# Substitutions in a nanobody against a YlbF family regulator

Target, a YlbF family regulator from Oceanidesulfovibrio: MPRSNALKTLLEDAARSVRDHETAARVALERGEKSAYLSALVAKCELLEDLPDQIDALPEEDALPGLGRAREAALSMSRRASQALSLESPFFMANLLYPEHYEEGQQNELEVLIDELFS

Starting nanobody, numbered sequentially along the chain: QVQLVESGGGLVQAGGSLRLSCAVSGRIPNGAPIGWFRQAPGKEREFVATILWAFGFTLYADSVKGRFTISRDTAKNMVFLQMNSLKIEDTALYYCAVNERSGFPGAKNEKSYDYWGQGTQVTVSS

A model of the two together, with the target as the first chain:
């Protein structure tokens, strides 16, 4: 059984929510629904903008290994999410968390972080 | 199956302009990015620009931003690359490519693109 802790649960929930918004965006794009497409990508970026605050709200007493590394990564993701939103660029929003050489089926940056911290 | 044919390459002096065209056969999915890549001699192929077919959103490599403009004509099934203020380092074989799989994420990654043209040569001289 994998160990559970508040940081791991928070990051896993965020990663699932990112994937859900991305799926909603892909479905809307395939259907030609521009407003739904943009809204789903904005929701992905806003989720990532909030992630550092959600980490900071975790109880300090939980002796969470990797909290500093997770917070540093979340601040980077949040900064890039804010930049993507300010540019109003769907490609930047869509590519957030993905390296330039990403191939379908690979993990995104948040999923890689979770494995780095808790595998 | 999709076929792409590039045209419009040639020899141009630095500071000049060229317009590349990409004719795409077959149906283009709404979500398809259609992009331009280039390969200079002795270098890896690199991303230049892409356009999202359905909505016309564009993305550029930093090295060409402000100088190149990608556009599309949905009635003609064509994508264009207007290249202005050309530099010697823009010399390359330019490829058009399409990502059929609702290309997200990975619009800059050549491995996400399923079909490729044969390329059109752009040579910029001093």
């Amino acid at each position: 059984m994998p160990r559970s802790n508040a940081l791991k649960t928070l990051l896993e929930d965020a990663a699932r929510s990112v994937r859900d918004h991305e799926t909603a965006a892909r479905v809307a794009l395939e259907r030609g629904e521009k407003s739904a497409y943009l809204s789903a990508l904005v929701a992905k970026c806003e989720l990532l903008e909030d992630l550092p605050d959600q980490i900071d709200a975790l109880p300090e007493e939980d002796a969470l290994p990797g909290l500093g590394r997770a917070r540093e990564a979340a601040l980077s993701m949040s900064r890039r999410a804010s930049q993507a939103l300010s540019l109003e660029s769907p490609f930047f929003m869509a590519n957030l968390l993905y390296p330039e050489h990403y191939e379908e089926g690979q993990q995104n940056e948040l999923e890689v972080l979770i494995d780095e911290l808790f595998s | 199956q999709v076929q792409l044919v590039e045209s419009g390459g040639g020899l141009v002096q630095a500071g000049g302009s060229l317009r590349l065209s990409c004719a795409v056969s077959g149906r283009i999915p709404n979500g398809a990015p259609i992009g331009w890549f280039r390969q200079a001699p002795g270098k890896e192929r690199e991303f230049v620009a892409t356009i999202l077919w359905a909505f016309g959103f564009t993305l550029y490599a930093d090295s060409v931003k402000g100088r190149f403009t990608i556009s599309r004509d949905t009635a003609k099934n064509m994508v264009f690359l207007q290249m202005n203020s050309l530099k010697i380092e823009d010399t390359a074989l330019y490829y058009c490519a399409v990502n059929e799989r609702s290309g997200f994420p990975g619009a800059k990654n050549e491995k996400s693109y399923d079909y490729w043209g044969q390329g059109t040569q752009v040579t910029v001289s001093s």

All structures, and every gain, loss or neutral result described here, were computed rather than measured.

## Round 1: L52W

L52W had a strongly negative predicted effect, and the starting design remained the parent. In the binder's CDR2, Leu52 had rested against target Leu29, Tyr37 and Phe91. With tryptophan, the complex could not be modelled reliably. The indole may have been too bulky for this space, although there were no new contacts to inspect.

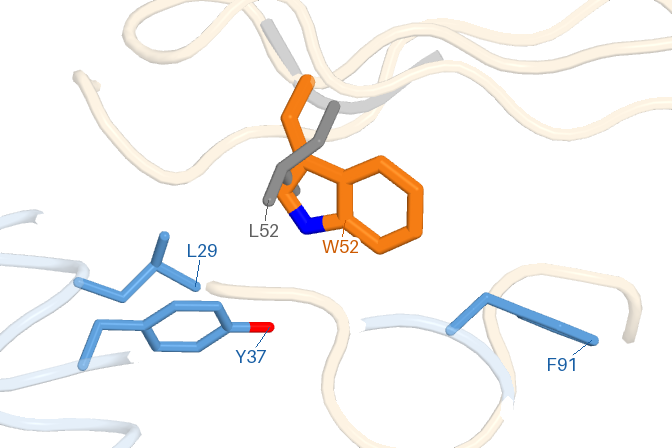
L52W with the old side chain in gray, the new one in orange, and target Leu29, Tyr37 and Phe91 in blue. Dashes in these pictures mark polar contacts in a single prediction; a bond that most other predictions lack is treated as absent in the text.

## Round 2: K111H

The predicted effect of K111H was neutral, and it was not kept. Lys111 in the binder's CDR3 had formed a salt bridge with target Glu103, whereas histidine found no lasting partner. That ion pair therefore seemed to contribute little.

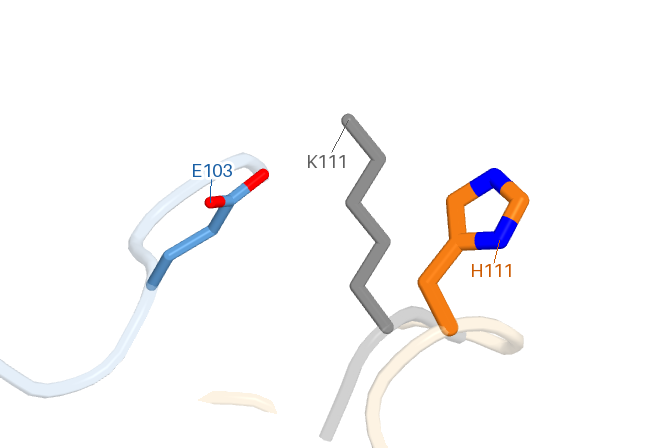
K111H beside target Glu103.

## Round 3: G103F+F104L+P105Y

Together, G103F+F104L+P105Y had a positive predicted effect and gave a new parent. In CDR3, binder Gly103 had made no stable contact, while Phe103 grazed target Arg26 and Leu29. Binder Phe104 had lain on target Ala94, and its leucine replacement lay against Glu22, Ala25 and Arg26 of a target helix.

Binder Tyr105 retained the proline's contacts with target Tyr98 and Tyr102, added target Asn95, and hydrogen-bonded to target Glu104. Binder Asn109 lost its packing against target His101 and its hydrogen bonds to the target backbone at His101 and Tyr102. The wider coverage plausibly outweighed these losses, but no single substitution could be credited.

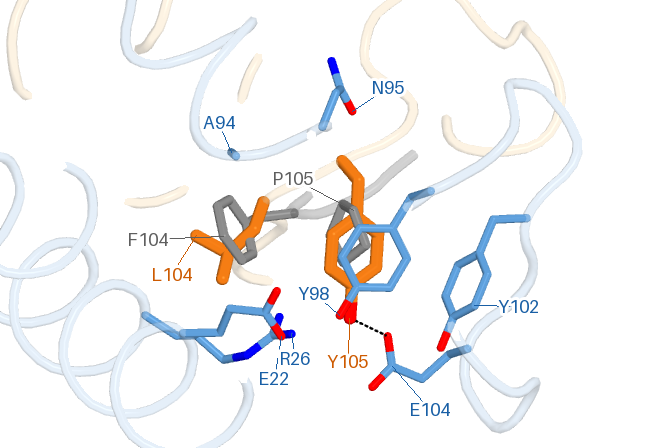
F104L and P105Y among target Glu22, Arg26, Ala94, Asn95, Tyr98, Tyr102 and Glu104.

## Round 4: G106D

G106D was dropped after a negative prediction. The backbone of binder Gly106 had hydrogen-bonded to target Asn95, but aspartate only brushed target Asn95 and Glu100. Nearby in CDR3, Phe103 gained target Arg26 and Ala94, Leu104 lost target Glu22 and Ala25, and Tyr105 lost target Asn95. The loop may have needed glycine's flexibility, and a carboxylate near a glutamate could also have been costly.

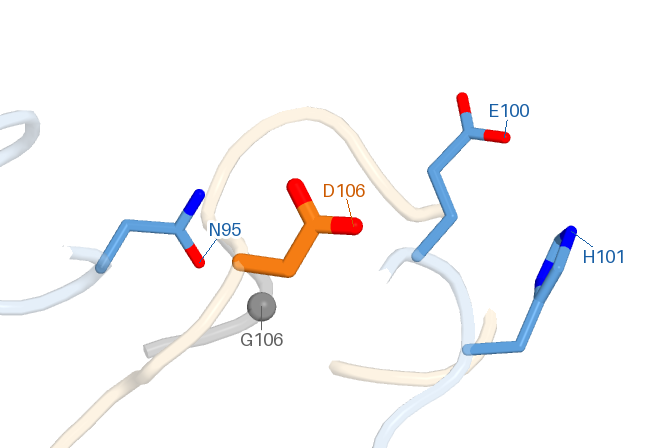
G106D with target Asn95, Glu100 and His101.

## Round 5: P33N

For P33N the predicted effect was positive, and it was carried forward. Pro33 in the binder's CDR1 had no persistent target contact, and asparagine only just reached target Phe91. Binder Leu104 exchanged target Ala25 for Ala94, while binder Tyr105 lost its packing against target Asn95. These small changes did not clearly explain the gain, though removing proline may have relaxed the backbone.

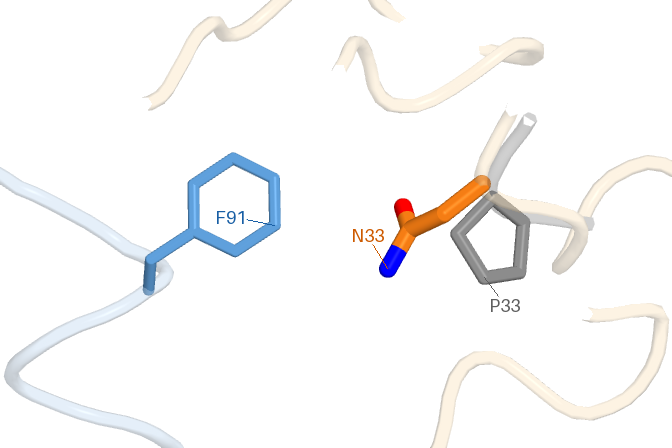
P33N next to target Phe91.

## Round 6: K111H

Repeated on the current parent, K111H had a positive predicted effect and was adopted. Unlike in round 2, binder Lys111 had no salt bridge to lose, and neither it nor histidine held a target contact. Elsewhere, binder Phe103 gained target Ala25, and the backbone of binder Leu104 gained a hydrogen bond to target Asn95. The benefit was presumably indirect and dependent on the substitutions already in place.

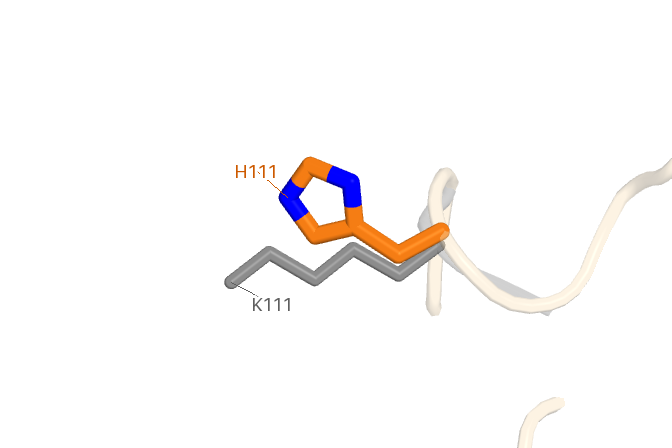
K111H, with no target residue near enough to be drawn.

## Round 7: Y105R

Y105R gave a negative predicted effect, so the parent stood. Binder Tyr105 had packed against target Tyr98, Tyr102 and Glu104, hydrogen-bonding to the last. Arginine kept only Tyr98 and brought its positive charge near target Lys44. Binder Asn33 lost target Phe91, and binder Leu104 lost target Glu22 and its main-chain bond with target Asn95. An aromatic ring appeared to suit the two target tyrosines better than a flexible, charged chain.

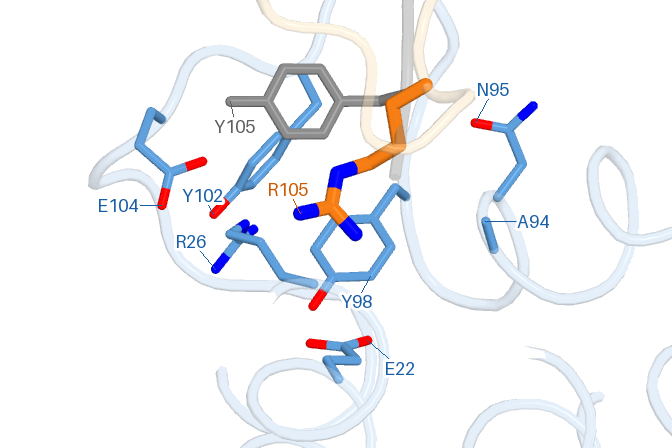
Y105R amid target residues including Asn95, Tyr98, Tyr102 and Glu104.

## Round 8: F57I

The prediction for F57I was negative, and it was set aside. Phe57 in the binder's CDR2 had bridged two helical stretches of the target, touching Lys34, Tyr37 and Leu38 on one and Pro90 and Phe91 on the other. Isoleucine reached only the latter pair, and binder Leu104 lost a backbone hydrogen bond to target Asn95. Hydrophobicity apparently did not suffice without the ring's reach.

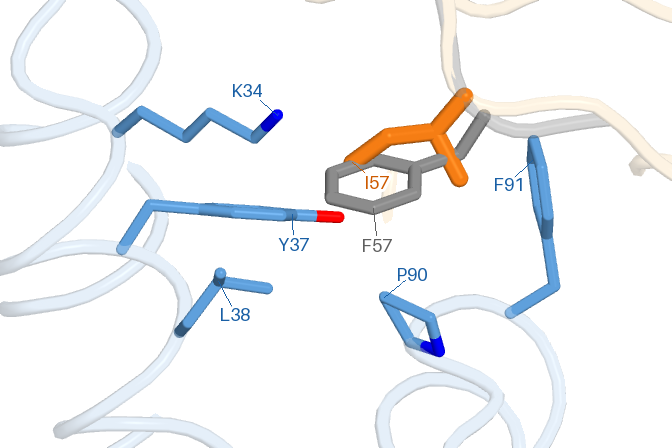
F57I with target Lys34, Tyr37, Leu38, Pro90 and Phe91.

## Round 9: T50M

T50M had a negative predicted effect and was not retained. Both threonine and methionine at this CDR2 position lay against target Phe91. However, binder Asn33 and Ala107 lost contact with that ring, and binder Tyr105 lost its hydrogen bond to target Glu104. The longer side chain may have crowded a site shared by several binder residues.

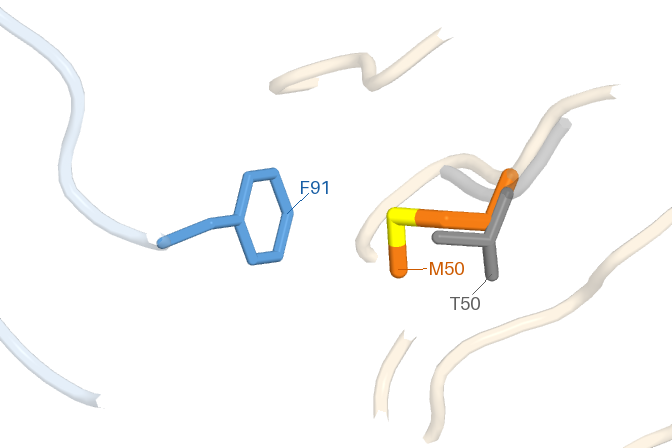
T50M beside target Phe91.

## Round 10: F57I+Y105R+A107V

The predicted effect of F57I+Y105R+A107V was strongly negative, leaving the parent unchanged. Binder Ile57 again held only target Pro90 and Phe91, while binder Val107 touched Phe91 as alanine had. Binder Arg105 formed salt bridges with target Glu22 and Glu104 and both packed against and hydrogen-bonded to target Tyr98, but it lost target Tyr102 and approached the like-charged target Arg26.

Among other shifts, binder Leu52 lost target Tyr37. The new salt bridges evidently did not compensate for the losses. Two of these substitutions had been unfavorable alone, and the part played by A107V remained unresolved.

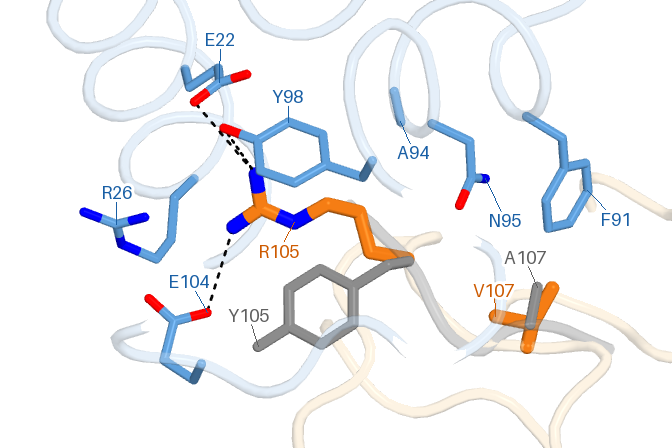
Y105R and A107V among target residues including Glu22, Arg26, Phe91, Tyr98 and Glu104.

## Round 11: F57I+Y105R+S112G

F57I+Y105R+S112G produced a large negative predicted effect and was discarded. Binder Ile57 retained only target Pro90. Binder Arg105 lay against target Tyr98 and Tyr102 and paired with target Glu104, while binder position 112 had no stable contact before or after. Binder Leu52 again lost target Tyr37, although binder Gly106 gained a backbone hydrogen bond to target Asn95. Removing both aromatic rings, as in round 10, was the likeliest cause.

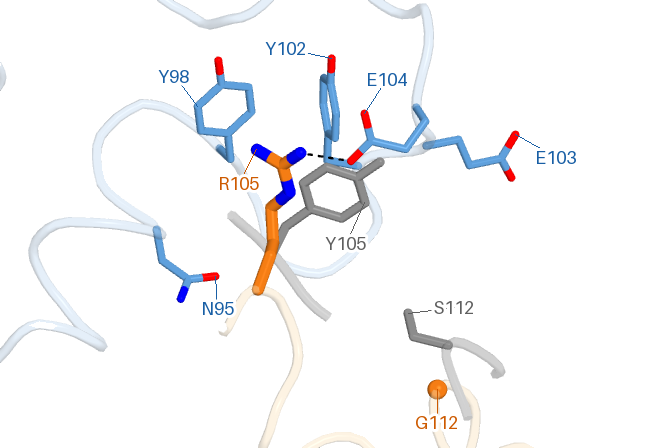
Y105R and S112G with target Asn95, Tyr98, Tyr102, Glu103 and Glu104.

## Round 12: G31F+N33Y+Y105K

With G31F+N33Y+Y105K the prediction was strongly negative, and the parent was kept. In the binder's CDR1, Phe31 pressed on target Leu29, which glycine had only skimmed, and Tyr33 met target Phe91 as asparagine had. Binder Lys105 kept target Tyr98 and Tyr102, but lost target Glu104 and sat near the positively charged target Arg19. The binder shifted on the target, and its Leu104 lost both hydrogen bonds to target Asn95. The added CDR1 bulk and the lysine could not be separated as causes.

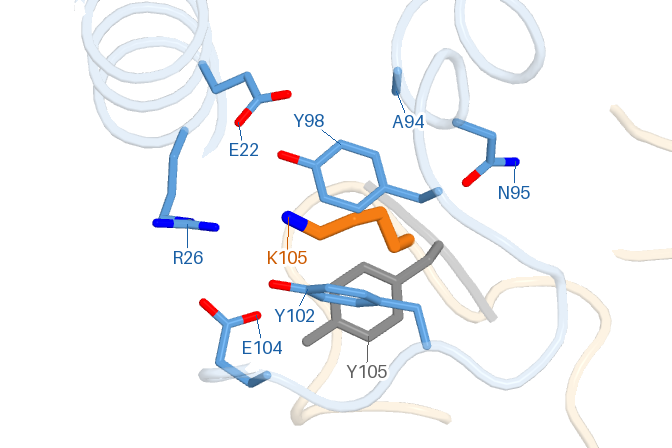
Y105K amid target residues including Arg26, Asn95, Tyr98, Tyr102 and Glu104.

## Round 13: L52M

L52M was neutral in the prediction and was not adopted. Binder Leu52 had contacted target Leu29 and Tyr37, whereas methionine contacted target Tyr37 and Phe91. Binder Phe57 lost target Tyr37, and binder Tyr105 gained a hydrogen bond to the backbone of target Glu104. Taken with round 1, this suggested room for a medium-sized hydrophobic residue.

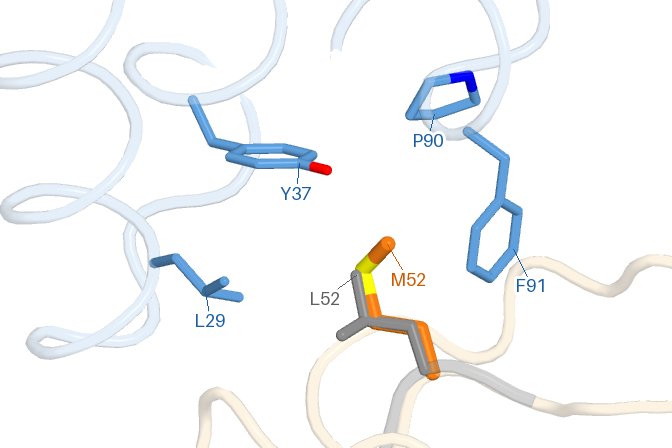
L52M with target Leu29, Tyr37, Pro90 and Phe91.

## Round 14: Y105L

Y105L had a strongly negative predicted effect and was rejected. Leucine touched target Asn95 and Tyr98 but gave up the tyrosine's contacts with target Tyr102 and Glu104, including the hydrogen bond. Binder Leu104 traded target Glu22 for Pro90 and Phe91 and lost its main-chain bond with target Asn95. Tyrosine's combination of a flat ring and a polar tip probably mattered here, and leucine offered neither.

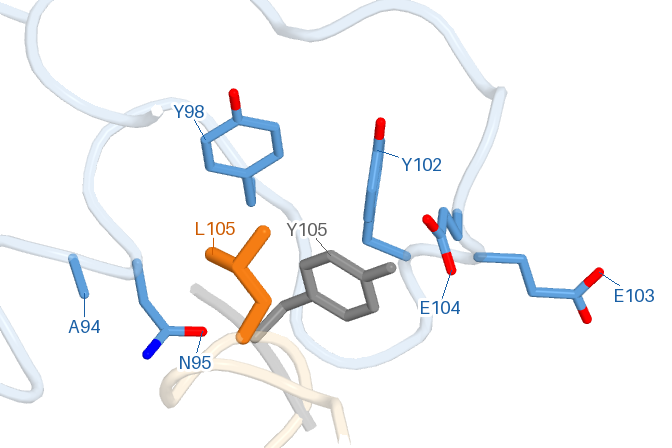
Y105L among target residues including Asn95, Tyr98, Tyr102 and Glu104.

## Round 15: S112G

Alone, S112G made no appreciable predicted difference and was not kept. Neither residue at this CDR3 position engaged the target, although binder Leu104 lost one backbone hydrogen bond to target Asn95. This supported attributing the decline in round 11 mainly to the other two substitutions.

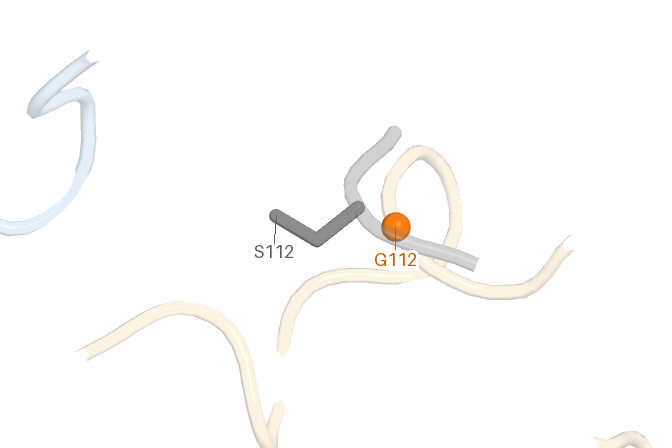
S112G, with no target residue close enough to appear.

## Round 16: N109Q

The predicted effect of N109Q was neutral, so the parent stayed. Binder Asn109 in CDR3 had scarcely reached target Glu100, while the longer glutamine packed against it and hydrogen-bonded to its backbone. The new bond may have done little more than replace one to water.

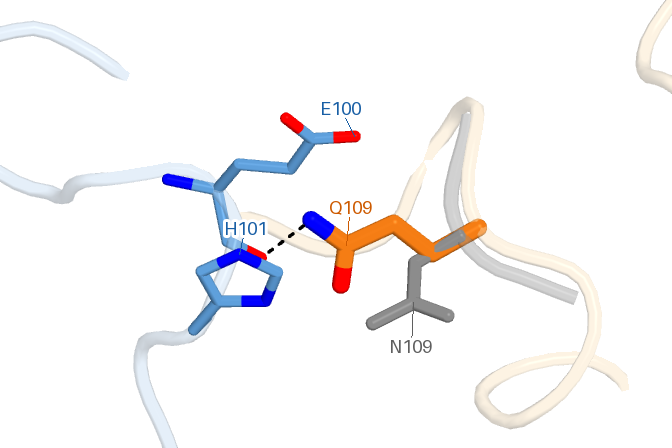
N109Q beside target Glu100 and His101.

## Round 17: F57D

F57D was discarded with a large negative predicted effect. Like isoleucine, aspartate kept target Pro90 and Phe91 but lost target Lys34, Tyr37 and Leu38. Binder Phe55 also lost target Glu33, and CDR3 lost packing against target Ala25 and a main-chain bond with target Asn95. Placing a charge in a largely hydrophobic patch probably explained why it fared worse than isoleucine.

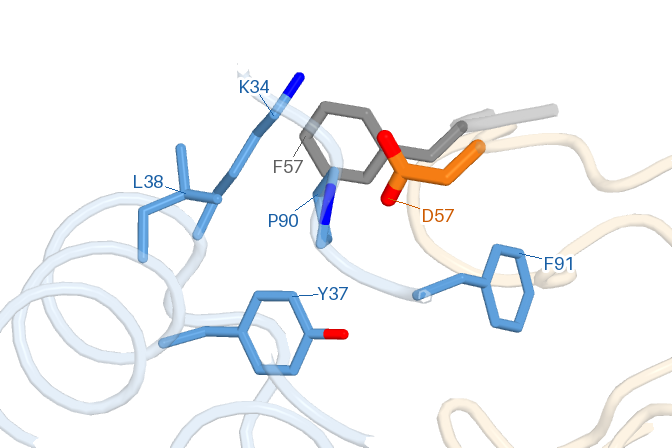
F57D with target Lys34, Tyr37, Leu38, Pro90 and Phe91.

## Round 18: T58A

T58A gave a neutral prediction and was not carried forward. Threonine and alanine at this CDR2 position each made only glancing contact with target Phe91, so the side chain seemed to matter little.

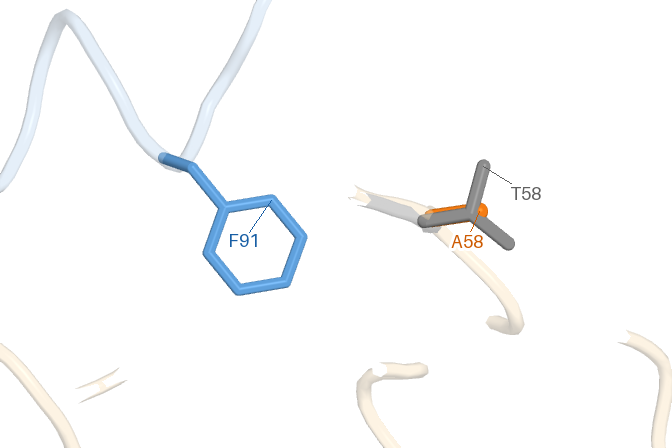
T58A near target Phe91.

## The final design and what the target favors

The best design was the parent established in round 6, carrying P33N+G103F+F104L+P105Y+K111H. Its predicted effect relative to the start was strongly positive, and its interface was modelled with confidence.

Final sequence: QVQLVESGGGLVQAGGSLRLSCAVSGRIPNGANIGWFRQAPGKEREFVATILWAFGFTLYADSVKGRFTISRDTAKNMVFLQMNSLKIEDTALYYCAVNERSFLYGAKNEHSYDYWGQGTQVTVSS

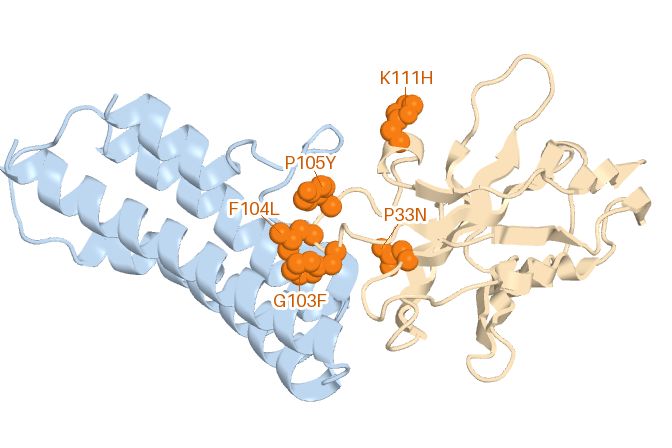
The whole final complex, with the target in pale blue, the binder in pale orange, and side chains that differ from the start as orange spheres.

In CDR2, the predictions favored a hydrophobic face, with an aromatic Phe57 spanning target Lys34, Tyr37, Leu38, Pro90 and Phe91, and leucine or methionine at binder position 52. Binder Phe55, which was never varied, covered target Leu29 and Tyr37 and several residues between them. Target Phe91 was surrounded by binder Asn33, Thr50, Leu59 and Ala107, with asparagine preferred to proline at 33 and compact threonine to methionine at 50.

In CDR3, they favored Phe103 along the target helix from Glu22 to Leu29 and Leu104 with its backbone bonded to target Asn95, although neither was tested alone. Tyr105 had more direct support, with its ring against target Tyr98 and Tyr102 and a hydrogen bond to target Glu104. Glycine was preferred to aspartate at binder position 106, and histidine at 111 helped only after the other substitutions were present.

The predictions argued against aliphatic or charged replacements for the binder's aromatic residues at 57 and 105, and against tryptophan at 52. Extra salt bridges or hydrogen bonds did not reliably improve a design, and the substitutions tried at binder positions 58, 109 and 112 made little difference.